Reading an antibody interface with phosphoribosylpyrophosphate synthetase

The target, a bacterial phosphoribosylpyrophosphate synthetase or possibly one domain of it: MYKDMADAVESMKEKGFTHTYKISENAITCQELEREFDIENLSIVDSYSHDSGTDPGSESTVYSIESKDGVKGTLVLGFGMYSDPNKAKLIDRLLKKG

The starting antibody Fv, with its heavy and light variable domains: VH: QVQLQESGPGLVKPSETLSLTCTVSGFSVKHGVWHWVRQAPGKGLEWLGVIMPISLQFYNTPFTSRLTISVDTSKNQFSLKLSSVTAADTAVYYCARMKEGSLEHWGQGTLVTVSS VL: EIVLTQSPDFQSVTPKEKVTITCRASQSVGSYLHWYQQKPDQSPKLLIKHASTLHSGIPSRFSGSGSGTDFTLTINSLEAEDAATYYCQQTDDKHLTFGQGTKLEIK

This is the structural model for those sequences.
């Protein structure tokens, strides 16, 4: 159980999720490796949402994600990504995997 | 083939809690972005709130103290509770799914009347 | 709160005519503006998403344009079945808002 977003991210890093995944219009990328990943090769391991009607500036969900070839990292999603048609499509595919 | 169906009592007494359920078929409720929208008789559409994975919610400002949206994954449903209702809460209530940024799927709506 | 103001509130129109409905946002919403049609006693139905993208299954006589603060829904050659109320809606901010609606009737 995480106490807040910073705790969630730190805990995920301690478990080896140290890369930064980002979502663009067309792909999920790892910032450090400058590498694109197919959604089919990514798995969600854990998640934390900073709820819950409290601070509008930090309303998001963080996921720990591992690729088939072992790249472990975090992905942060907020409302704006769900409202973007291209990013939302990628998110839907990722979430349906698990 | 996502389908949404609102259900709940059509009559609620003032000061009580309005409680509605949206049953989702053709899609897992835990993966969706779910909205409640209402429409008072003869009036326009009013957005009430949204719930996103994983239980990340936003409510329209006038409702923040009275409104709760929740998900029940075991029944594939999401729900609305609006406390302390008055006659001003009489409306048709719609549940809707946001897909790729727009409200693509809507329930057929259910009228809730707040009256003594 | 982003206020969306539609014009006109009401319009009586003749079949086959071109109809234009506008939506003006109180601040820029980029292209995050959508149009819905609602017939009497029915749920709203998505017509246009993201300012100009026609939703699947919607007749090509409907089109949308604009960005930022000024948006237009156009019906080229109105049909009797198009008598309805039309709403714009923005998703640029998490506090979603609808326009007040534009009612079209057939003369």
């Amino acid at each position: 159980m995480y106490k807040d977003m910073a705790d969630a991210v730190e805990s995920m890093k301690e478990k080896g999720f140290t890369h930064t995944y980002k979502i663009s219009e067309n792909a999920i990328t790892c910032q450090e490796l400058e590498r694109e990943f197919d959604i089919e090769n990514l798995s969600i391991v854990d998640s934390y949402s900073h709820d819950s009607g409290t601070d509008p500036g930090s309303e998001s969900t963080v996921y720990s994600i591992e690729s088939k070839d072992g790249v472990k990292g975090t992905l942060v999603l907020g409302f704006g990504m769900y409202s973007d048609p291209n990013k939302a499509k990628l998110i839907d595919r990722l979430l349906k995997k698990g | 083939q996502v389908q949404l169906q609102e259900s709940g009592p059509g009559l609620v007494k003032p000061s009580e809690t309005l409680s509605l359920t949206c049953t989702v078929s053709g899609f897992s409720v835990k993966h969706g972005v779910w909205h409640w929208v209402r429409q008072a008789p003869g009036k326009g559409l009013e957005w009430l709130g949204v719930i996103m994975p994983i239980s990340l919610q936003f409510y329209n400002t006038p409702f923040t103290s009275r409104l709760t949206i929740s998900v029940d994954t075991s029944k594939n449903q999401f729900s609305l509770k609006l406390s302390s209702v008055t006659a001003a809460d009489t409306a048709v209530y719609y549940c809707a799914r946001m897909k790729e940024g727009s409200l693509e799927h809507w329930g057929q709506g259910t009228l809730v009347t707040v009256s003594s | 709160e982003i206020v969306l103001t539609q014009s006109p509130d009401f319009q009586s129109v003749t079949p086959k005519e071109k109809v234009t409905i506008t939506c003006r946002a109180s601040q820029s919403v980029g292209s995050y503006l959508h149009w819905y049609q609602q017939k009497p006693d029915q749920s709203p139905k998505l017509l246009i998403k993201h300012a100009s993208t026609l939703h699947s299954g919607i007749p090509s006589r409907f089109s949308g344009s604009g960005s930022g603060t000024d948006f237009t829904l156009t019906i080229n050659s109105l049909e009797a079945e198009d008598a309805a109320t039309y709403y714009c809606q923005q998703t640029d901010d998490k506090h979603l808002t609808f326009g007040q609606g534009t009612k079209l009737e057939i003369k």

The site has two neighboring parts. Target helices present F79, Y82, P85, K89, L95 and K96, while strands and a loop offer the more polar S49, E59, S60 and T61. Binder residues are marked heavy or light, and numbering runs sequentially along each chain rather than by an antibody scheme. All structures and outcomes here are computed, not measured, with each effect coming from a comparison of predicted interfaces. Each mutant is built on the running best, initially the starting design.

1. Q: Heavy E100 in CDR-H3 rests against target P85 and K89. What happens to binding if heavy E100V is introduced?

A: Predicted binding decreases sharply, and the mutant has no reliable placement on the target. Valine is short, branched and uncharged, so it may lack both the reach of glutamate and its attraction to the nearby lysine.

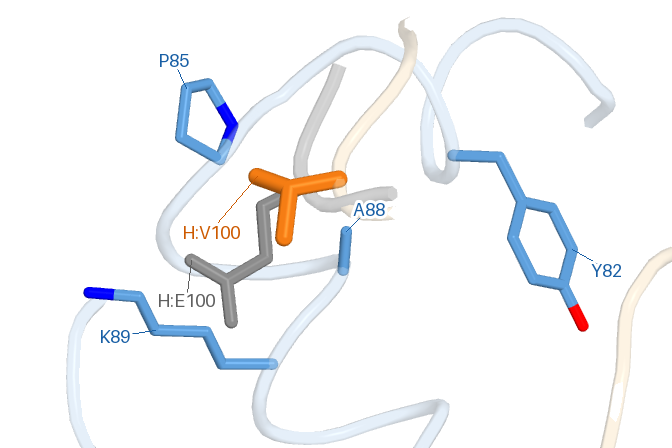
Heavy E100V is shown with the old side chain in gray, the new one in orange, and target Y82, P85, A88 and K89 in blue. Dashes in these pictures mark polar contacts in a single prediction; the discussion ignores those that don't recur across predictions.

2. Q: Heavy V33 touches target Y82, heavy M52 touches target F79 and Y82, and heavy G101 shares a backbone-to-backbone hydrogen bond with that tyrosine. Should the combination of heavy V33K, M52Y and G101R be avoided?

A: Yes, modelled binding drops steeply, and the complex becomes uncertain. Larger side chains, including charged ones, probably crowd this aromatic patch, though no single substitution can be blamed.

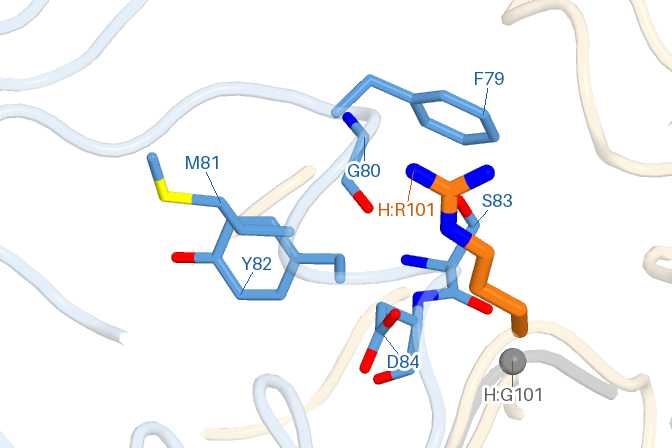
Heavy G101R is overlaid on the earlier pose beside target F79, Y82, S83 and D84.

3. Q: Light H50 in CDR-L2 lies against target P85. How does the light H50Y mutant compare with the running best in affinity?

A: It is predicted to fall far short, with no dependable binding geometry. Tyrosine often stacks well on proline, but the space here may be too tight for a ring larger than histidine's.

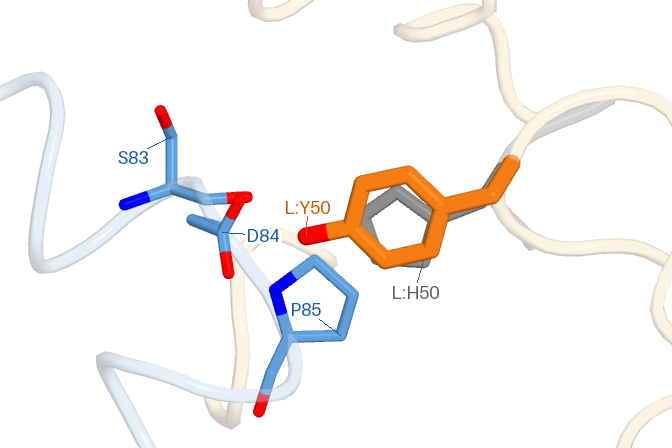
Light H50Y is superimposed on the earlier pose near target S83, D84 and P85.

4. Q: Heavy Q57 in CDR-H2 only grazes target G53. Heavy Q57T: keep or toss?

A: Keep; computed binding improves, and this mutant becomes the running best. Heavy T57 forms a hydrogen bond with target D51. Threonine holds its hydroxyl close to the backbone, which likely gives the aspartate a steadier partner than a long, mobile glutamine can.

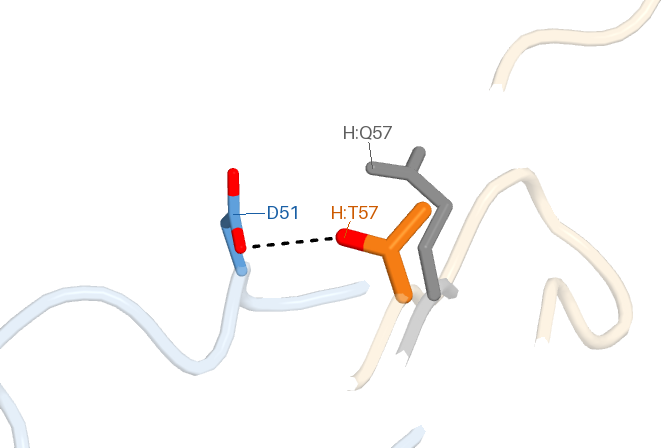
Heavy Q57T appears with target D51.

5. Q: In the running best, heavy F58 in CDR-H2 leans on target E59. Does heavy F58I compromise binding?

A: No, it roughly matches the running best in the prediction, and it is not carried forward at this step. Heavy I58 touches target E59 and F79. Elsewhere, heavy F27 gains contact with target K96, and heavy T57 a hydrogen bond to target S52. These additions bring no clear benefit, and either hydrophobic side chain seems adequate.

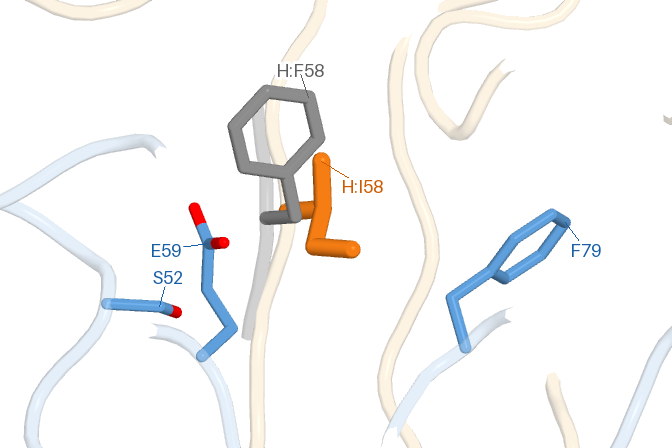
Heavy F58I is drawn with target S52, E59 and F79.

6. Q: Light K94 in CDR-L3 forms a salt bridge with target E59 and lies along target F79. Should light K94N be considered a gain-of-binding mutant?

A: No, it loses a great deal of predicted binding, and its position on the target is unresolved. Asparagine offers neither a positive charge for the glutamate nor much nonpolar surface for the phenylalanine, so it plausibly gives up both roles.

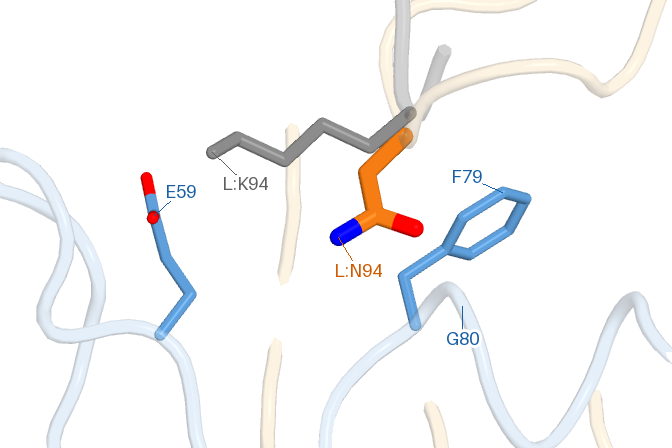
Light K94N is placed on the earlier pose with target E59, F79 and G80.

7. Q: Heavy I54 in CDR-H2 hydrogen-bonds through its backbone to target S49. What happens to binding with heavy I54A?

A: Modelled binding increases, and the substitution joins heavy Q57T in the running best. The backbone bond persists and heavy L56 gains contact with target S49, while heavy P53 loses its backbone hydrogen bond to target T61. Since the main chain makes the contact here, trimming the side chain may let the loop settle more comfortably against the strands.

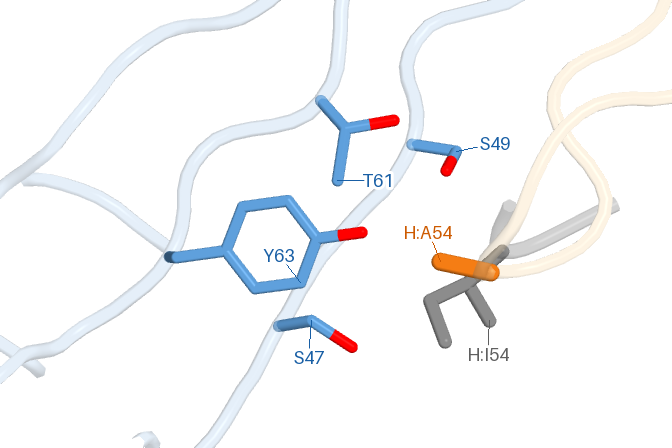
Heavy I54A is shown among target S47, S49, T61 and Y63.

8. Q: Heavy P53 sits against target Y82 and L95, heavy E100 meets target P85 and K89, and light T91 brushes target F79 and S83. Should a mutant with heavy P53E, heavy E100I and light T91Y be avoided?

A: Yes, expected binding drops greatly, and no trustworthy complex emerges. A charge in a hydrophobic spot, the loss of an acid beside a lysine, and added bulk in CDR-L3 could each contribute, but this mutant cannot separate them.

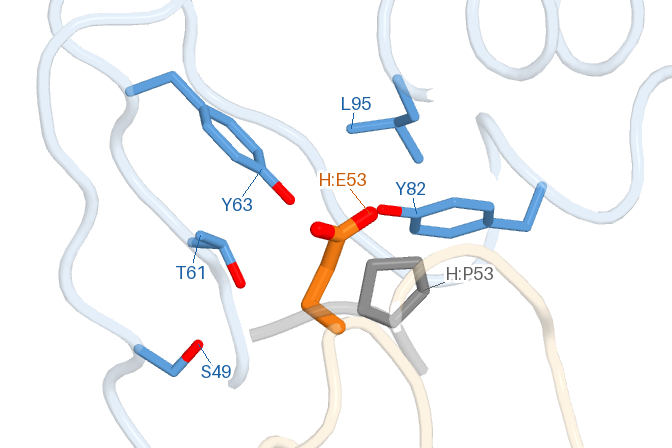
Heavy P53E is overlaid on the earlier pose near target T61, Y63, Y82 and L95.

9. Q: Heavy H35 skims target F79, heavy L56 covers target S49, E59 and S60, and light K94 pairs with target E59 while touching F79. How does a mutant with heavy H35M, heavy L56T and light K94V compare with the running best?

A: It falls short in predicted affinity and is set aside. Heavy M35 makes no consistent contact, while heavy T56 hydrogen-bonds to target S49 and T61. Light V94 touches target P56, E59 and F79 but cannot form the salt bridge. Heavy F58 also reaches target T54 and D55, and heavy T64 reaches target T54. The lost charge pair may outweigh these gains, although any of the substitutions could be responsible.

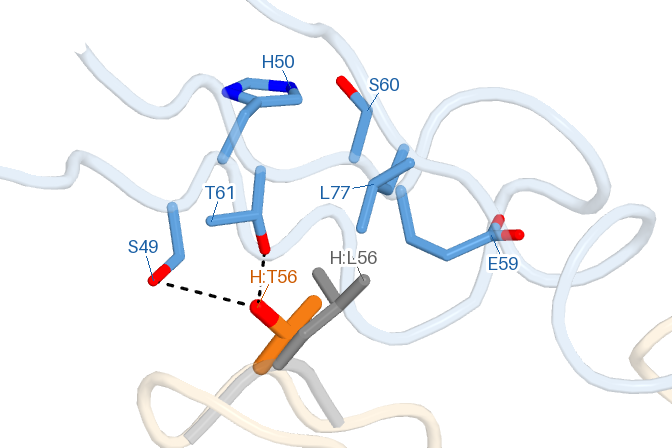
Heavy L56T appears with target S49, E59, S60 and T61.

10. Q: Light T91 in CDR-L3 makes only glancing contact with target F79 and S83. Light T91W: keep or toss?

A: Toss; computed binding is far worse, and the antibody finds no convincing orientation. Faint contact need not mean spare room, and tryptophan probably collides with the target or with neighboring antibody loops.

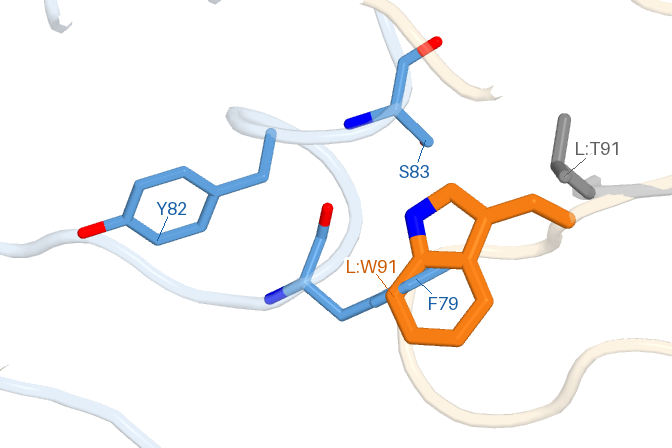
Light T91W is superimposed on the earlier pose beside target F79, Y82 and S83.

11. Q: Heavy P53 in CDR-H2 nestles against target Y82 and L95. Does heavy P53L compromise binding relative to the running best?

A: Yes, it is predicted to compromise it severely, leaving the contacts too uncertain to read. Leucine is also nonpolar, so the position likely depends on proline's compact shape or its restraint of the backbone. The glutamate in mutant 8 lacks these features too.

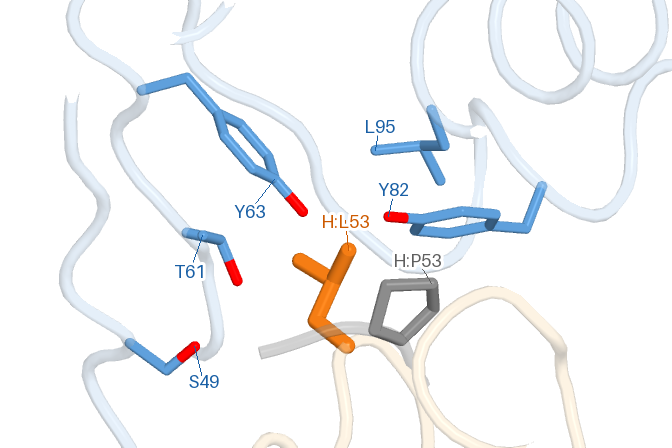
Heavy P53L is placed on the earlier pose with target T61, Y63, Y82 and L95.

12. Q: Heavy M52 contacts target F79 and Y82, heavy F58 contacts target E59, and light K94 forms its salt bridge with target E59 beside F79. Should heavy M52L, heavy F58I and light K94R together be considered a gain-of-binding mutant?

A: Yes, it gains modelled binding, and all three substitutions enter the running best. Heavy L52 rests on target Y82, heavy I58 spans target E59 and F79, and light R94 keeps the salt bridge while lying against that same pair. Heavy H31 also gains contact with target K96. Each substitution preserves its position's hydrophobic or basic character, so the benefit may come from a better fit. Heavy F58I alone is about neutral in mutant 5, which points toward the other substitutions or the combination.

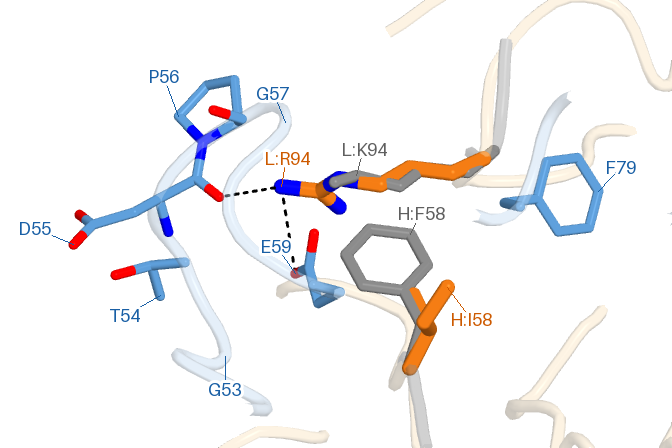
Light K94R and heavy F58I are drawn with target D55, P56, E59 and F79.

13. Q: Heavy L52 touches target Y82, heavy M98 in CDR-H3 touches target F79, and light H50 touches target P85. What happens to binding with heavy L52M, heavy M98Y and light H50V?

A: Predicted binding decreases greatly, with no well-defined complex. Heavy M52 is tolerated in earlier designs, so suspicion falls mainly on the other changes. A rigid tyrosine may crowd target F79, and valine may be a poor match in shape for histidine's flat ring, but neither is tested alone.

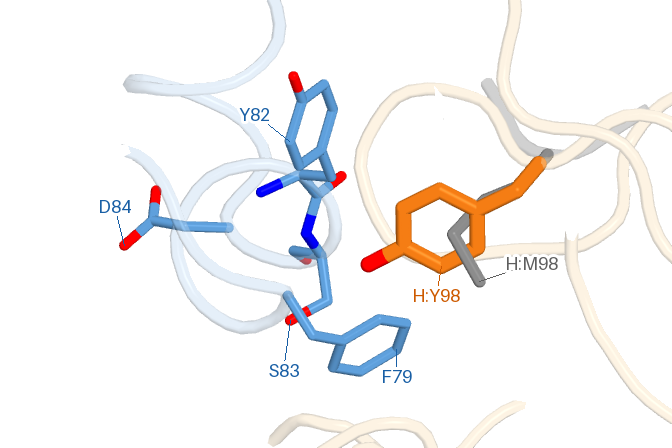
Heavy M98Y is overlaid on the earlier pose near target F79, Y82, S83 and D84.

14. Q: Heavy I58 lies across target E59 and F79. Should heavy I58N be avoided?

A: Yes, computed binding drops. Heavy N58 hardly reaches target E59 and no longer covers target F79. Heavy L52 picks up contact with that phenylalanine, apparently without making up the loss. Together with mutant 5, this suggests that the position needs hydrophobic surface, whether aromatic or aliphatic.

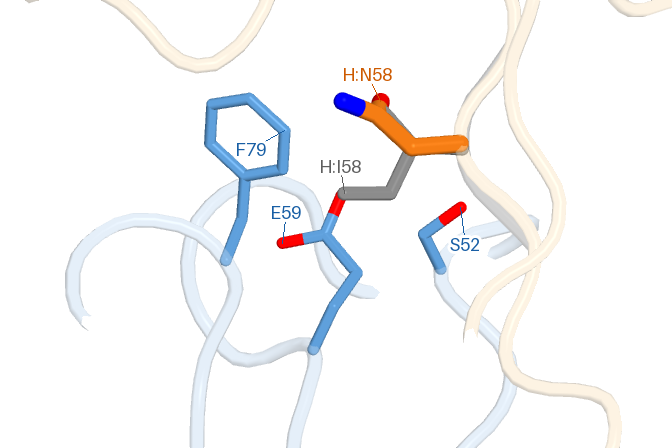
Heavy I58N is shown with target S52, E59 and F79.

15. Q: Heavy A54 holds target S49 through a backbone hydrogen bond. How does the heavy A54G mutant compare with the running best in affinity?

A: It is predicted to fall far short. The backbone bond survives, but heavy T57 loses its hydrogen bond to target D51. Glycine may loosen CDR-H2 enough to disturb that nearby contact. Alanine seems to strike a balance, being less bulky than isoleucine and less flexible than glycine.

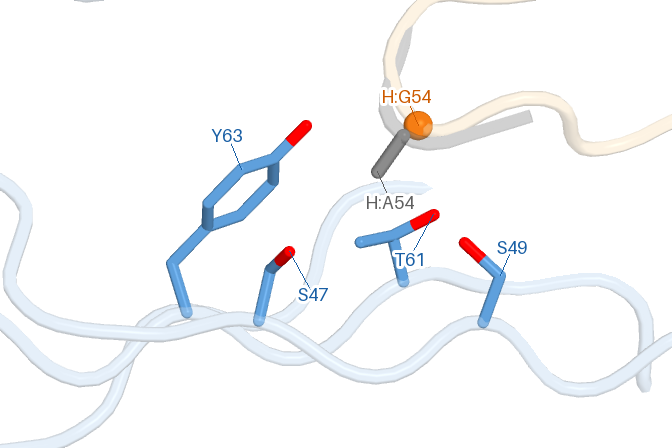
Heavy A54G appears among target S47, S49, T61 and Y63.

The best design overall is mutant 12, which carries heavy M52L, I54A, Q57T and F58I with light K94R. It is predicted to bind far better than the start, and its interface is modelled with confidence.

Its sequence: VH: QVQLQESGPGLVKPSETLSLTCTVSGFSVKHGVWHWVRQAPGKGLEWLGVILPASLTIYNTPFTSRLTISVDTSKNQFSLKLSSVTAADTAVYYCARMKEGSLEHWGQGTLVTVSS VL: EIVLTQSPDFQSVTPKEKVTITCRASQSVGSYLHWYQQKPDQSPKLLIKHASTLHSGIPSRFSGSGSGTDFTLTINSLEAEDAATYYCQQTDDRHLTFGQGTKLEIK

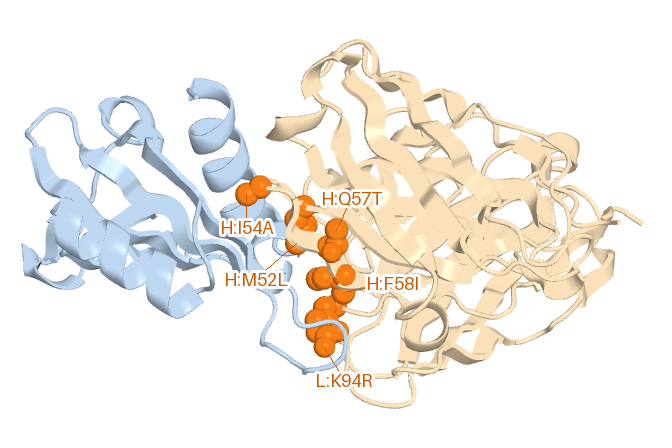
The whole final complex has the target in pale blue and the binder in pale orange, with side chains that differ from the start as orange spheres.

The predictions favor a closely fitted hydrophobic surface around target F79 and Y82. Heavy I58, heavy M98 and light L96 cover the phenylalanine, while heavy V33, L52 and P53 meet the tyrosine. Heavy position 53 does best with proline, and heavy position 58 accepts phenylalanine or isoleucine but fares worse with asparagine.

On the polar side, they favor alanine at heavy 54 with its backbone bonded to target S49, threonine at heavy 57 for target D51, and a long, positive side chain at light 94 for target E59. Heavy E100 and light H50 are best retained beside target P85. Heavy F27 and H31 on target K96, and light Y32 on target D84, complete the rim, though no mutant tests them.

The changes to avoid, by these predictions, are larger aromatics at light 50 or 91, glycine at heavy 54, leucine at heavy 53, and short neutral replacements for the charged residues at heavy 100 and light 94.